Q: What is the target, and what binder does the work start from?
Target sequence: MGLKGKLVSQIDIKSDGNLFYQIFRERPYDTSVTSPGMIHRVDLHCGEWGTVGSVTLWKFILDGNERVSKEMIEAIDDERKTVTYKVIEGDLAELYKTFKYIISVDSNGDRSLITWTLEYEKKNENVPDPNTMMALCLALTKDIETHNLAQLN
Starting binder: DLDEDLEEVRRFLKRIFKSDPVLQDIDRYELRDTLLDLFAAFLRYGLDEIEFENDDFRIRIRPDDDGDIYVYLDFPNGRFYRFRYRRRRR

Structure prediction before any mutation:
């Protein structure tokens, strides 16, 4: 019975991908500004913003329910514009033995390709695949794009 | 219409489940529900690609050069299906 899974999406955005990268790289609390209906708050729990090993506390809406997640920045690769968040505690940790978000940005001119990767292992076969979490990631991406494009006008 | 798009995907799945007895070991409801969710997300957000993989199957959805959508299904033992969804361009 397969408990491990991987979900990957790629979406092209019209705004500057470096601005997108910097939000997840060091200013994730900006998601509560761009997407207040989905991300209620992001707090620094441990360490410093934008550092490997730091822990952020996320309060967000998933499927109409408020969820809480503590997530550690596991890796930052500025050359590849890739940030890895690992869930260490909270609602997702109750369902998944492991859960990681990997966010990669490939910038070219005024356009950028955003890759979201969710890597996970379920605690048991009754846990659903995280399709709705991917949908939330994509919705955040569009909200950030909209916000960043509005700053240019 | 999204409902019509999803119904075409359902018909494709019915065809392959009827025609391939090895697929009877796969949780056909999990595969169907996952593929429909991914296909809906692909259309809704205009994705360049979406891919799902677990121990039972892999789904990949991407456009071709003409803007038609290809869905690739990979199963254990190297079984493989591909179908082309022709987008209505009006």
């Amino acid at each position: 019975m397969g408990l491990k899974g991987k979900l990957v999406s790629q979406i092209d955005i019209k705004s500057d991908g470096n601005l997108f990268y910097q939000i997840f790289r060091e200013r994730p609390y900006d998601t509560s500004v761009t997407s207040p209906g989905m991300i209620h708050r992001v707090d620094l729990h441990c360490g410093e913003w934008g550092t490997v090993g730091s822990v952020t506390l996320w309060k967000f809406i998933l499927d109409g329910n408020e969820r809480v997640s503590k997530e550690m920045i596991e890796a930052i690769d500025d050359e590849r514009k890739t940030v890895t968040y690992k869930v260490i505690e909270g609602d997702l940790a109750e369902l998944y033995k492991t859960f990681k978000y990997i966010i990669s940005v490939d910038s070219n001119g005024d356009r950028s390709l955003i890759t979201w990767t969710l890597e996970y292992e379920k605690k048991n076969e009754n846990v659903p695949d995280p399709n709705t979490m991917m949908a939330l990631c994509l919705a955040l991406t569009k909200d950030i794009e909209t916000h960043n494009l509005a700053q240019l006008n | 219409d999204l409902d019509e798009d999803l119904e075409e995907v359902r018909r494709f799945l019915k065809r392959i489940f009827k025609s391939d007895p090895v697929l009877q070991d796969i949780d056909r409801y999990e595969l169907r529900d996952t593929l429909l969710d991914l296909f809906a997300a692909f259309l809704r957000y205009g994705l360049d690609e979406i891919e799902f993989e677990n121990d039972d199957f892999r789904i990949r959805i991407r456009p071709d050069d003409d803007g038609d959508i290809y869905v690739y299904l990979d199963f254990p033992n190297g079984r493989f299906y591909r179908f082309r969804y022709r987008r209505r361009r009006r």

A: The target is a Kirola-like protein from asterids, and the sequence may be one domain of it. Kirola itself is known as a kiwifruit allergen. The binder is a 90-residue minibinder. No laboratory test stands behind any of this: the structures and every effect on binding are a model's predictions.

Q: Where does the binder sit?

A: On two neighbouring surfaces of the target. One is the strand from Lys4 to Asp12, and the other is the helix that includes Asn131, Leu138, Ala139 and Lys142. The binder's first strand, residues 48 to 53, runs beside the target strand, with backbone hydrogen bonds to the target's Gln10, Val8 and Lys6. The binder's third helix supplies Asp37, which hydrogen-bonds to the target's Asn131, and Tyr45, which lies against Leu138, Ala139 and Lys142. Between helix and strand, binder Leu47 touches the target's Ile11 and Leu138.

Q: Take this design as the template. One mutant combines three swaps, Asp48→Gly, Phe52→Asp and Asn54→Phe. How does it fare?

A: It is predicted to weaken binding greatly, so the template stays. In the template, Asp48 pairs with the target's Gln10 through its backbone, touches Leu113 and sits near Asp12, a like charge. Phe52 rests on the target's Leu7 and Asp129, while Asn54 makes only slight contact with Lys4 and Gly5. The mutant's placement is too uncertain to read new contacts. One plausible factor is Phe52→Asp, which puts an acid where an aromatic ring met a leucine and another acid, but the three swaps are not separated.

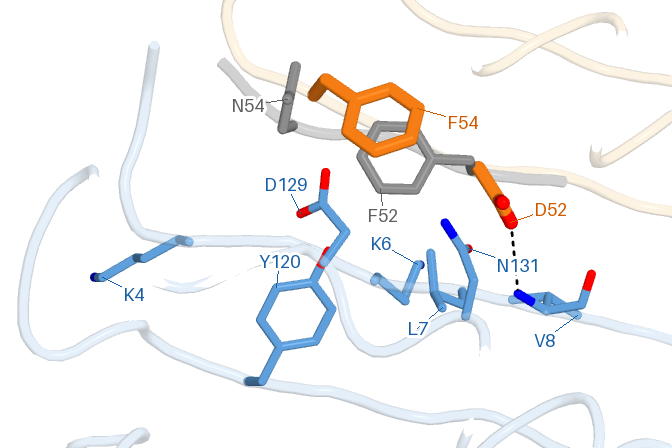
Binder swaps Phe52→Asp and Asn54→Phe, old side chains gray and new ones orange, near the target's Lys4, Leu7 and Asp129 in blue. These views use one predicted model apiece and draw its polar contacts as dashes; the description keeps to bonds found in a majority of the models.

Q: Next, a single swap on the template's strand: Glu53→Tyr. What happens?

A: This mutant is expected to reduce affinity, and the template is unchanged. Glu53 uses its backbone to hydrogen-bond with the target's Lys6. Tyr53 keeps that bond, and its side chain adds a hydrogen bond to Lys6 and lies against it. On contacts alone the mutant looks richer, so they don't explain the loss.

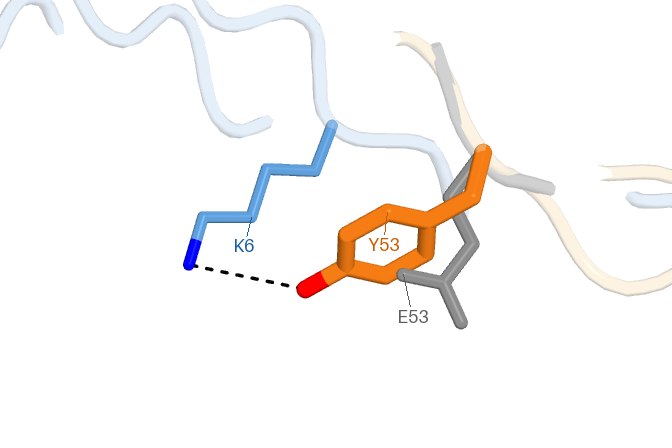
Binder swap Glu53→Tyr beside the target's Lys6.

Q: What about Asp48→Asn, Glu51→Asp and Glu53→Gly together?

A: No real change in binding is predicted, and the template stays. The binder does move, though. Residue 51 now pairs with the target's Gln10 instead of Val8, and residue 53 with Val8 instead of Lys6, while Asn48 makes only slight contact with Lys142. Tyr45 loses the target's Leu138 and Lys142 but gains Met38; Leu47 loses Ile11; Ile50 gains Leu138, and Asp37 gains Thr132. The losses and gains may roughly balance. Because the strand has shifted, this mutant says little about each position in the original placement.

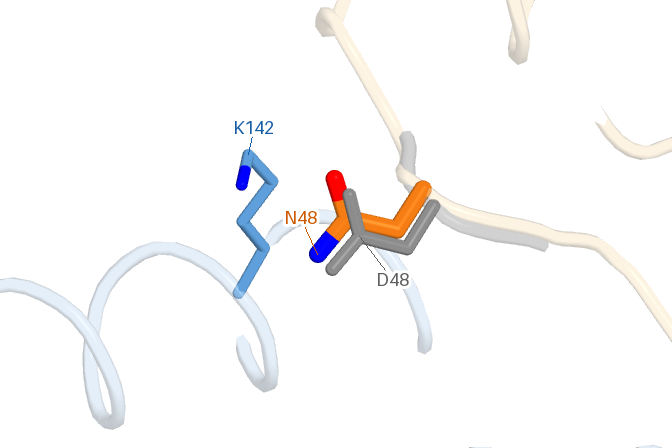
Binder swap Asp48→Asn near the target's Lys142, with the old binder laid onto the new pose.

Q: Back on the template, the swaps are Tyr45→Thr, Asp48→Arg and Phe52→Arg. What is the outcome?

A: The model expects weaker binding, so the mutant is not carried forward. Arg48 keeps the backbone bond to the target's Gln10 and forms a salt bridge with Asp12. Arg52 still touches Leu7, forms a salt bridge with Asp129 and hydrogen-bonds to Tyr120, but it also comes close to Lys122, a like charge. At position 45, Thr reaches only Leu138, without Ala139 or Lys142. Losing that large aromatic surface may outweigh the new charge pairs, though the swaps came as a set.

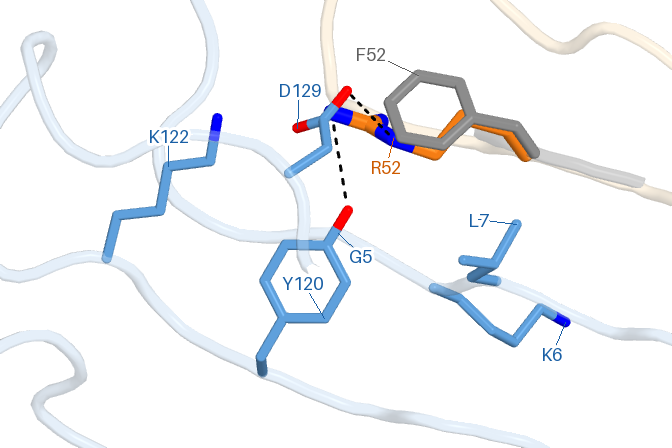
Binder swap Phe52→Arg near the target's Leu7, Tyr120, Lys122 and Asp129.

Q: And Tyr45→Arg, Glu51→Pro and Phe52→Gln?

A: Binding is predicted to be much weaker; the template holds. The template's Tyr45 covers the target's Leu138, Ala139 and Lys142, Glu51 pairs with Val8 through its backbone, and Phe52 rests on Leu7 and Asp129. No reliable placement emerges for the mutant, so its contacts can't be compared. Proline lacks the backbone N–H that strand pairing commonly uses, which makes Glu51→Pro a reasonable suspect, but two aromatic residues disappear at the same time.

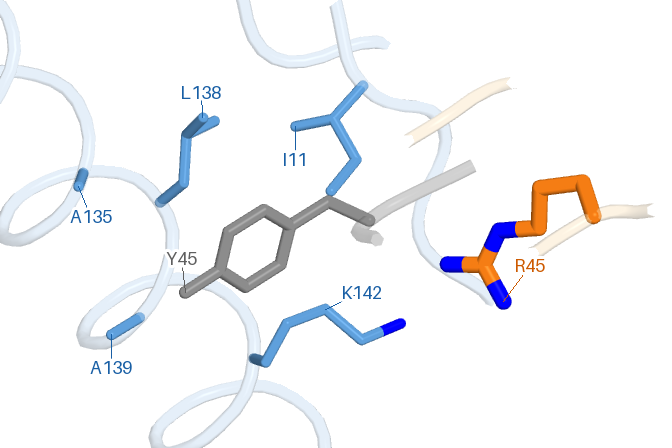
Binder swap Tyr45→Arg near the target's Leu138, Ala139 and Lys142, with the mutant laid onto the earlier design's pose.

Q: How does the template respond to Glu49→Thr, Asn54→Gln and Asp55→Gly?

A: Predicted affinity stays about level, and so does the template. Thr49 keeps the backbone bond to the target's Gln10 and adds a side-chain hydrogen bond to the same residue. Gln54 reaches Gly2, touching it and hydrogen-bonding to its backbone. Gly55, with no side chain, gives up Asp55's contact with Gly2 and only grazes Lys4. The gain and loss around Gly2 may offset each other.

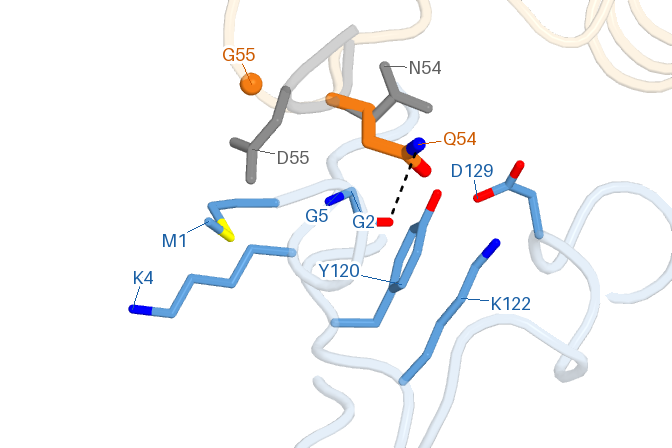
Binder swaps Asn54→Gln and Asp55→Gly near the target's Gly2 and Lys4.

Q: Another trio is Leu38→Ala, Glu49→Ser and Asn54→Arg. What does the model say?

A: It sees essentially no difference in binding, so the template remains. Leu38 only grazes the target's Leu7 and Asn131, and Ala38 has no lasting contact. Ser49 keeps the backbone bond to Gln10 and adds one from its side chain. Arg54 forms a salt bridge with the target's Asp129 but also sits near Lys122. That attraction and repulsion may largely cancel.

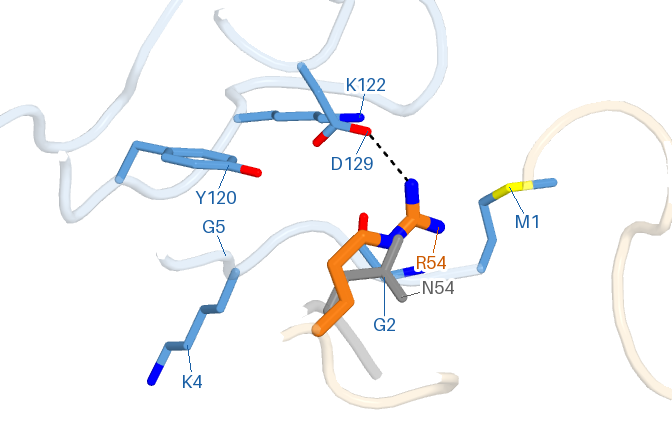
Binder swap Asn54→Arg near the target's Lys122 and Asp129.

Q: Now Tyr45→Asn, Leu47→Ile and Asp48→His. Where does that lead?

A: To a large predicted loss of binding, with the template kept. Asn45 drops the target's Leu138, Ala139 and Lys142 and merely brushes Ile11. Ile47 still meets Leu138 but no longer Ile11. His48 retains Asp48's backbone bond to Gln10 and its contact with Leu113, without the like charge near Asp12. The likeliest cause is the lost packing against the target's helix, since Asn is smaller than Tyr and not aromatic, but the swaps weren't tried apart.

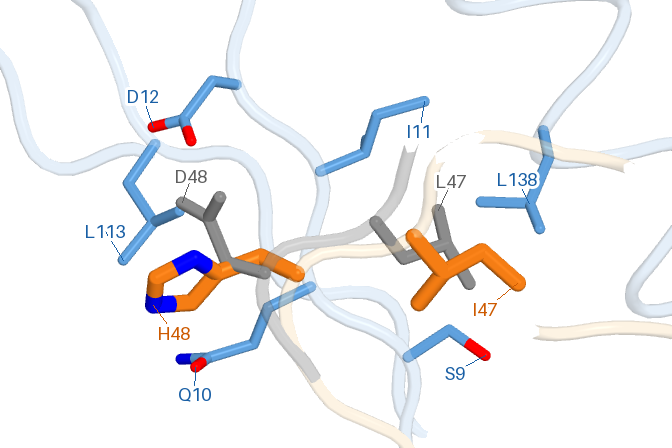
Binder swaps Leu47→Ile and Asp48→His near the target's Gln10, Ile11, Asp12 and Leu138.

Q: A single loop swap comes next: Asp55→Pro. Does it matter?

A: Hardly, by prediction: affinity is about the same, and the template stays. Asp55 lies against the target's Gly2, and so does Pro55. As a charged residue and an uncharged one serve equally here, charge at this spot seems to count for little.

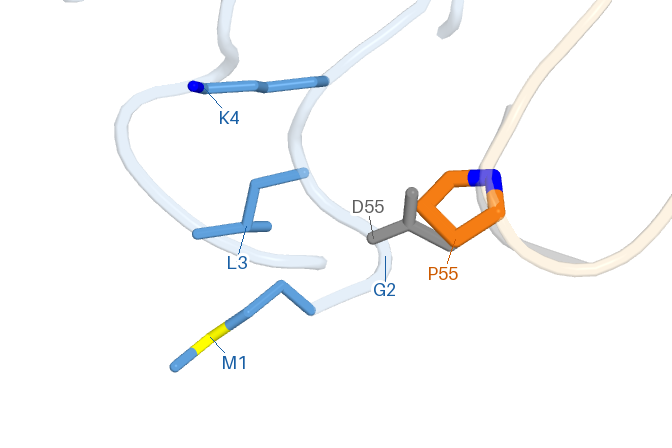
Binder swap Asp55→Pro beside the target's Gly2.

Q: Then a lone swap in the strand, Glu49→Leu. What is its effect?

A: It is predicted to strengthen binding, and this mutant becomes the template. Glu49 meets the target's Gln10 through its backbone, while its side chain makes no notable contact. Leu49 keeps the backbone bond and also lays its side chain against Gln10. A greasy side chain probably suits this place better than a charged one, and because the swap stands alone, the predicted gain belongs to it.

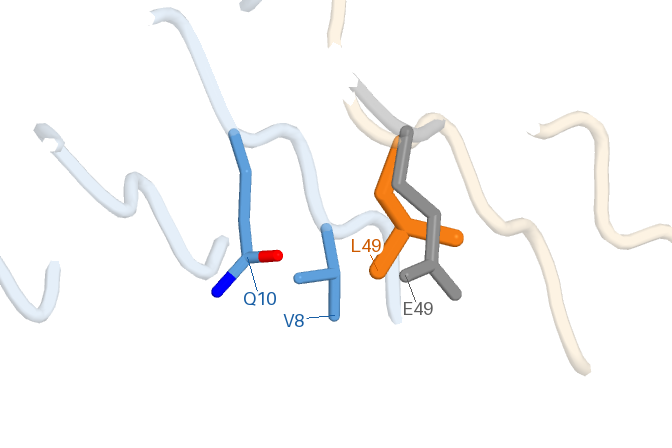
Binder swap Glu49→Leu beside the target's Val8 and Gln10.

Q: With Leu49 now in the template, consider Leu38→Tyr, Leu47→Glu and Leu49→Lys.

A: The mutant is expected to reduce affinity sharply, so it is set aside. Tyr38 gains firm contact with the target's Leu7 and Asn131, including a hydrogen bond to Asn131. Glu47 hydrogen-bonds to Ser9 and still touches Leu138, but loses Ile11. Lys49 keeps both its backbone bond and its contact with Gln10. Tyr45 also loses Lys142. Placing a charge at 47, among greasy target residues, is a likely problem, though the share of each swap is unknown.

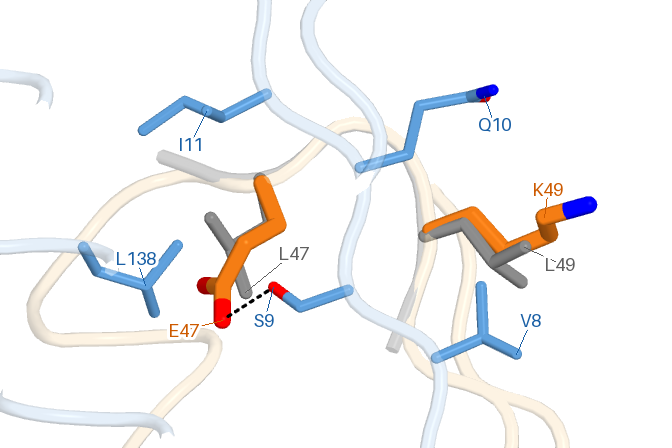
Binder swaps Leu47→Glu and Leu49→Lys near the target's Ser9, Gln10, Ile11 and Leu138.

Q: What if the template takes Leu47→Tyr, Glu51→Tyr and Asp55→Thr?

A: Again the model predicts much weaker binding, and the template is retained. Tyr47 touches the target's Ser9 and Leu138 but not Ile11. Tyr51 keeps the backbone bond to Val8 and adds side-chain contact with it. Thr55 only skims Gly2 and Lys4. Elsewhere, Asp37 loses its hydrogen bond to Asn131, and Tyr45 trades Lys142 for Ala135. Tyr is bulkier than Leu, so it may fit poorly at 47, but this trio doesn't isolate that.

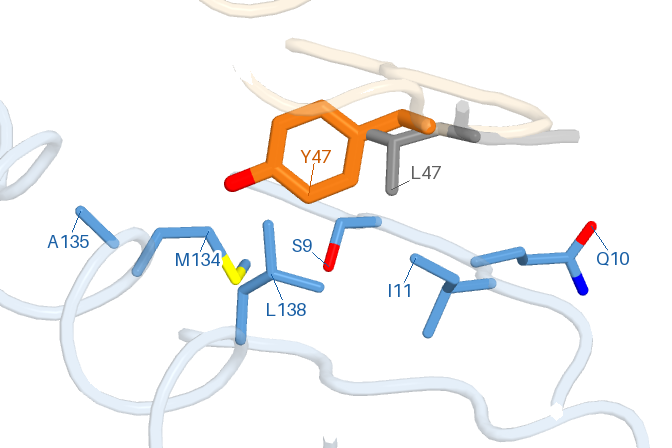
Binder swap Leu47→Tyr near the target's Ser9, Ile11 and Leu138.

Q: The next set is Leu2→Ile, Leu38→Ala and Gly46→Ser. Any shift?

A: None worth the name: predicted binding is about equal, and the template stands. Residues 2 and 46 have no lasting contact with the target before or after, and Ala38 gives up only Leu38's slight touch on Leu7 and Asn131. Meanwhile Glu30 forms a salt bridge with the target's Lys122, and Asp37 packs against Asn131. Those extra contacts bring no predicted gain here.

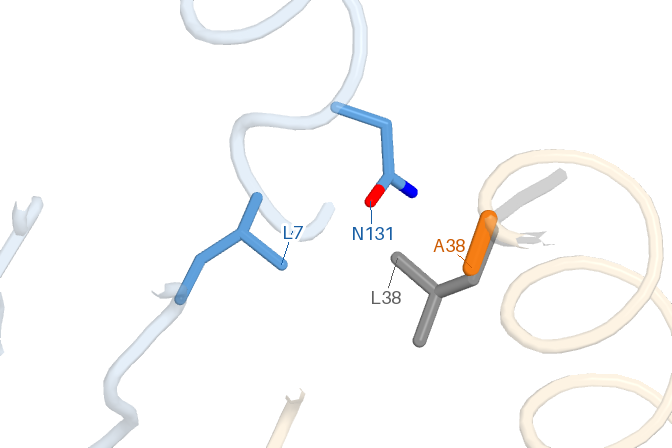
Binder swap Leu38→Ala near the target's Leu7 and Asn131.

Q: How about Asp55→Glu by itself?

A: Predicted affinity barely moves, leaving the template in place. Glu55 rests on the target's Gly2 just as Asp55 does. The two acids carry the same charge and differ only slightly in length, which fits the flat result.

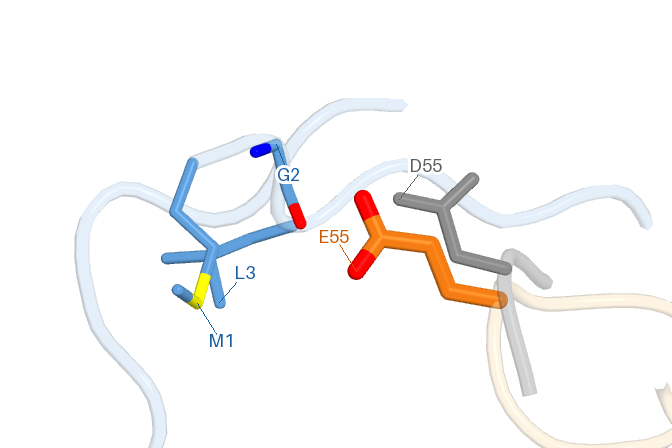
Binder swap Asp55→Glu beside the target's Met1, Gly2 and Leu3.

Q: And the same swap joined by Asp1→Ser and Arg62→Tyr?

A: This too is predicted to leave binding about where it was, with no new template. Residues 1 and 62 lack lasting target contact in either version, and Glu55 again sits on Gly2. Swaps away from the interface would be expected to matter little.

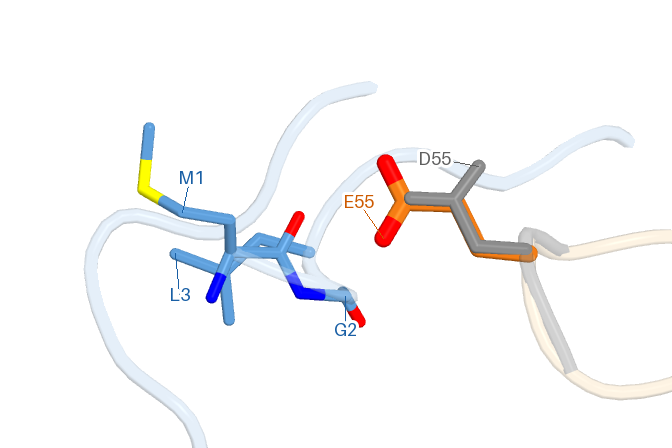
Binder swap Asp55→Glu, from the mutant that also carries Asp1→Ser and Arg62→Tyr, beside the target's Gly2.

Q: Next come Asp48→Arg, Asp55→Glu and Pro76→Ser on the template. What follows?

A: This mutant is predicted to enhance affinity, and it becomes the template. Asp48 sat near the target's Asp12, acid beside acid. Arg48 keeps the backbone bond to Gln10 and the contact with Leu113, and forms a salt bridge with Asp12. Glu55 still touches Gly2, and residue 76 has no lasting target contact. Glu30 also gains a salt bridge with Lys122. Reversing the charge at 48 is the likeliest source, since Asp55→Glu alone changed little, but Asp48→Arg was never tried alone.

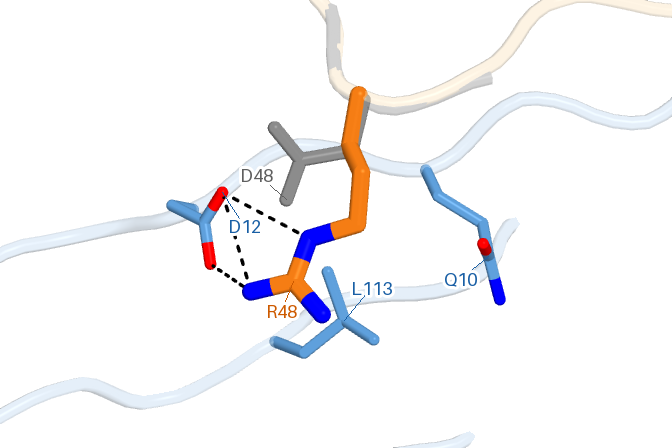
Binder swap Asp48→Arg near the target's Gln10, Asp12 and Leu113.

Q: Which design finishes best?

A: That last mutant. It carries Asp48→Arg, Glu49→Leu, Asp55→Glu and Pro76→Ser, and is predicted to bind far better than the starting design.
Final binder: DLDEDLEEVRRFLKRIFKSDPVLQDIDRYELRDTLLDLFAAFLRYGLRLIEFENEDFRIRIRPDDDGDIYVYLDFSNGRFYRFRYRRRRR

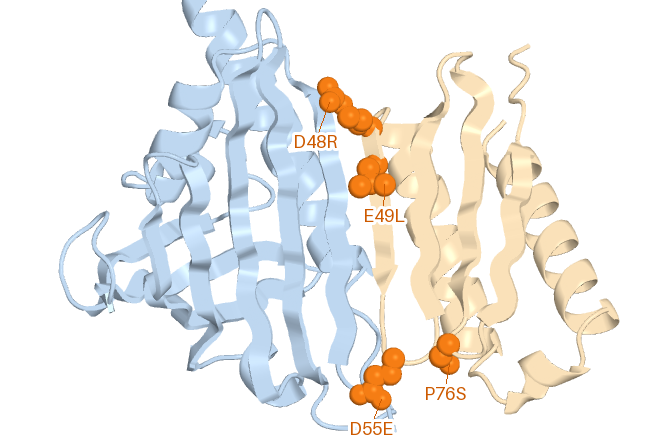
The whole final complex, target pale blue and binder pale orange, with the side chains that differ from the start as orange spheres.

Q: What, then, does this target want from a binder?

A: The predictions favor a strand that pairs with the target's Lys6, Val8 and Gln10 through its backbone, flanked by greasy and aromatic contacts. Position 49 favors a nonpolar side chain over Gln10; Leu is the one swap shown alone to help. Position 48, facing Asp12, appears to favor a basic residue, though Arg helped in one set and not in another that also lost Tyr45 and Phe52.

Leu at 47 looks worth keeping for Ile11 and Leu138: Ile, Glu and Tyr all appeared in much weaker mutants. Tyr45, against the target's helix, and Phe52, on Leu7 and Asp129, also look worth keeping, as every mutant that replaced either was predicted to be weaker. All of those replacements came in groups, so the blame is shared.

Avoiding proline at 51 is sensible, on the evidence of one mixed mutant, and Tyr at 53 is disfavored even alone. Position 55 is forgiving: Pro and Glu each do about as well as Asp. Finally, more contacts don't guarantee a better prediction, as Tyr53 shows.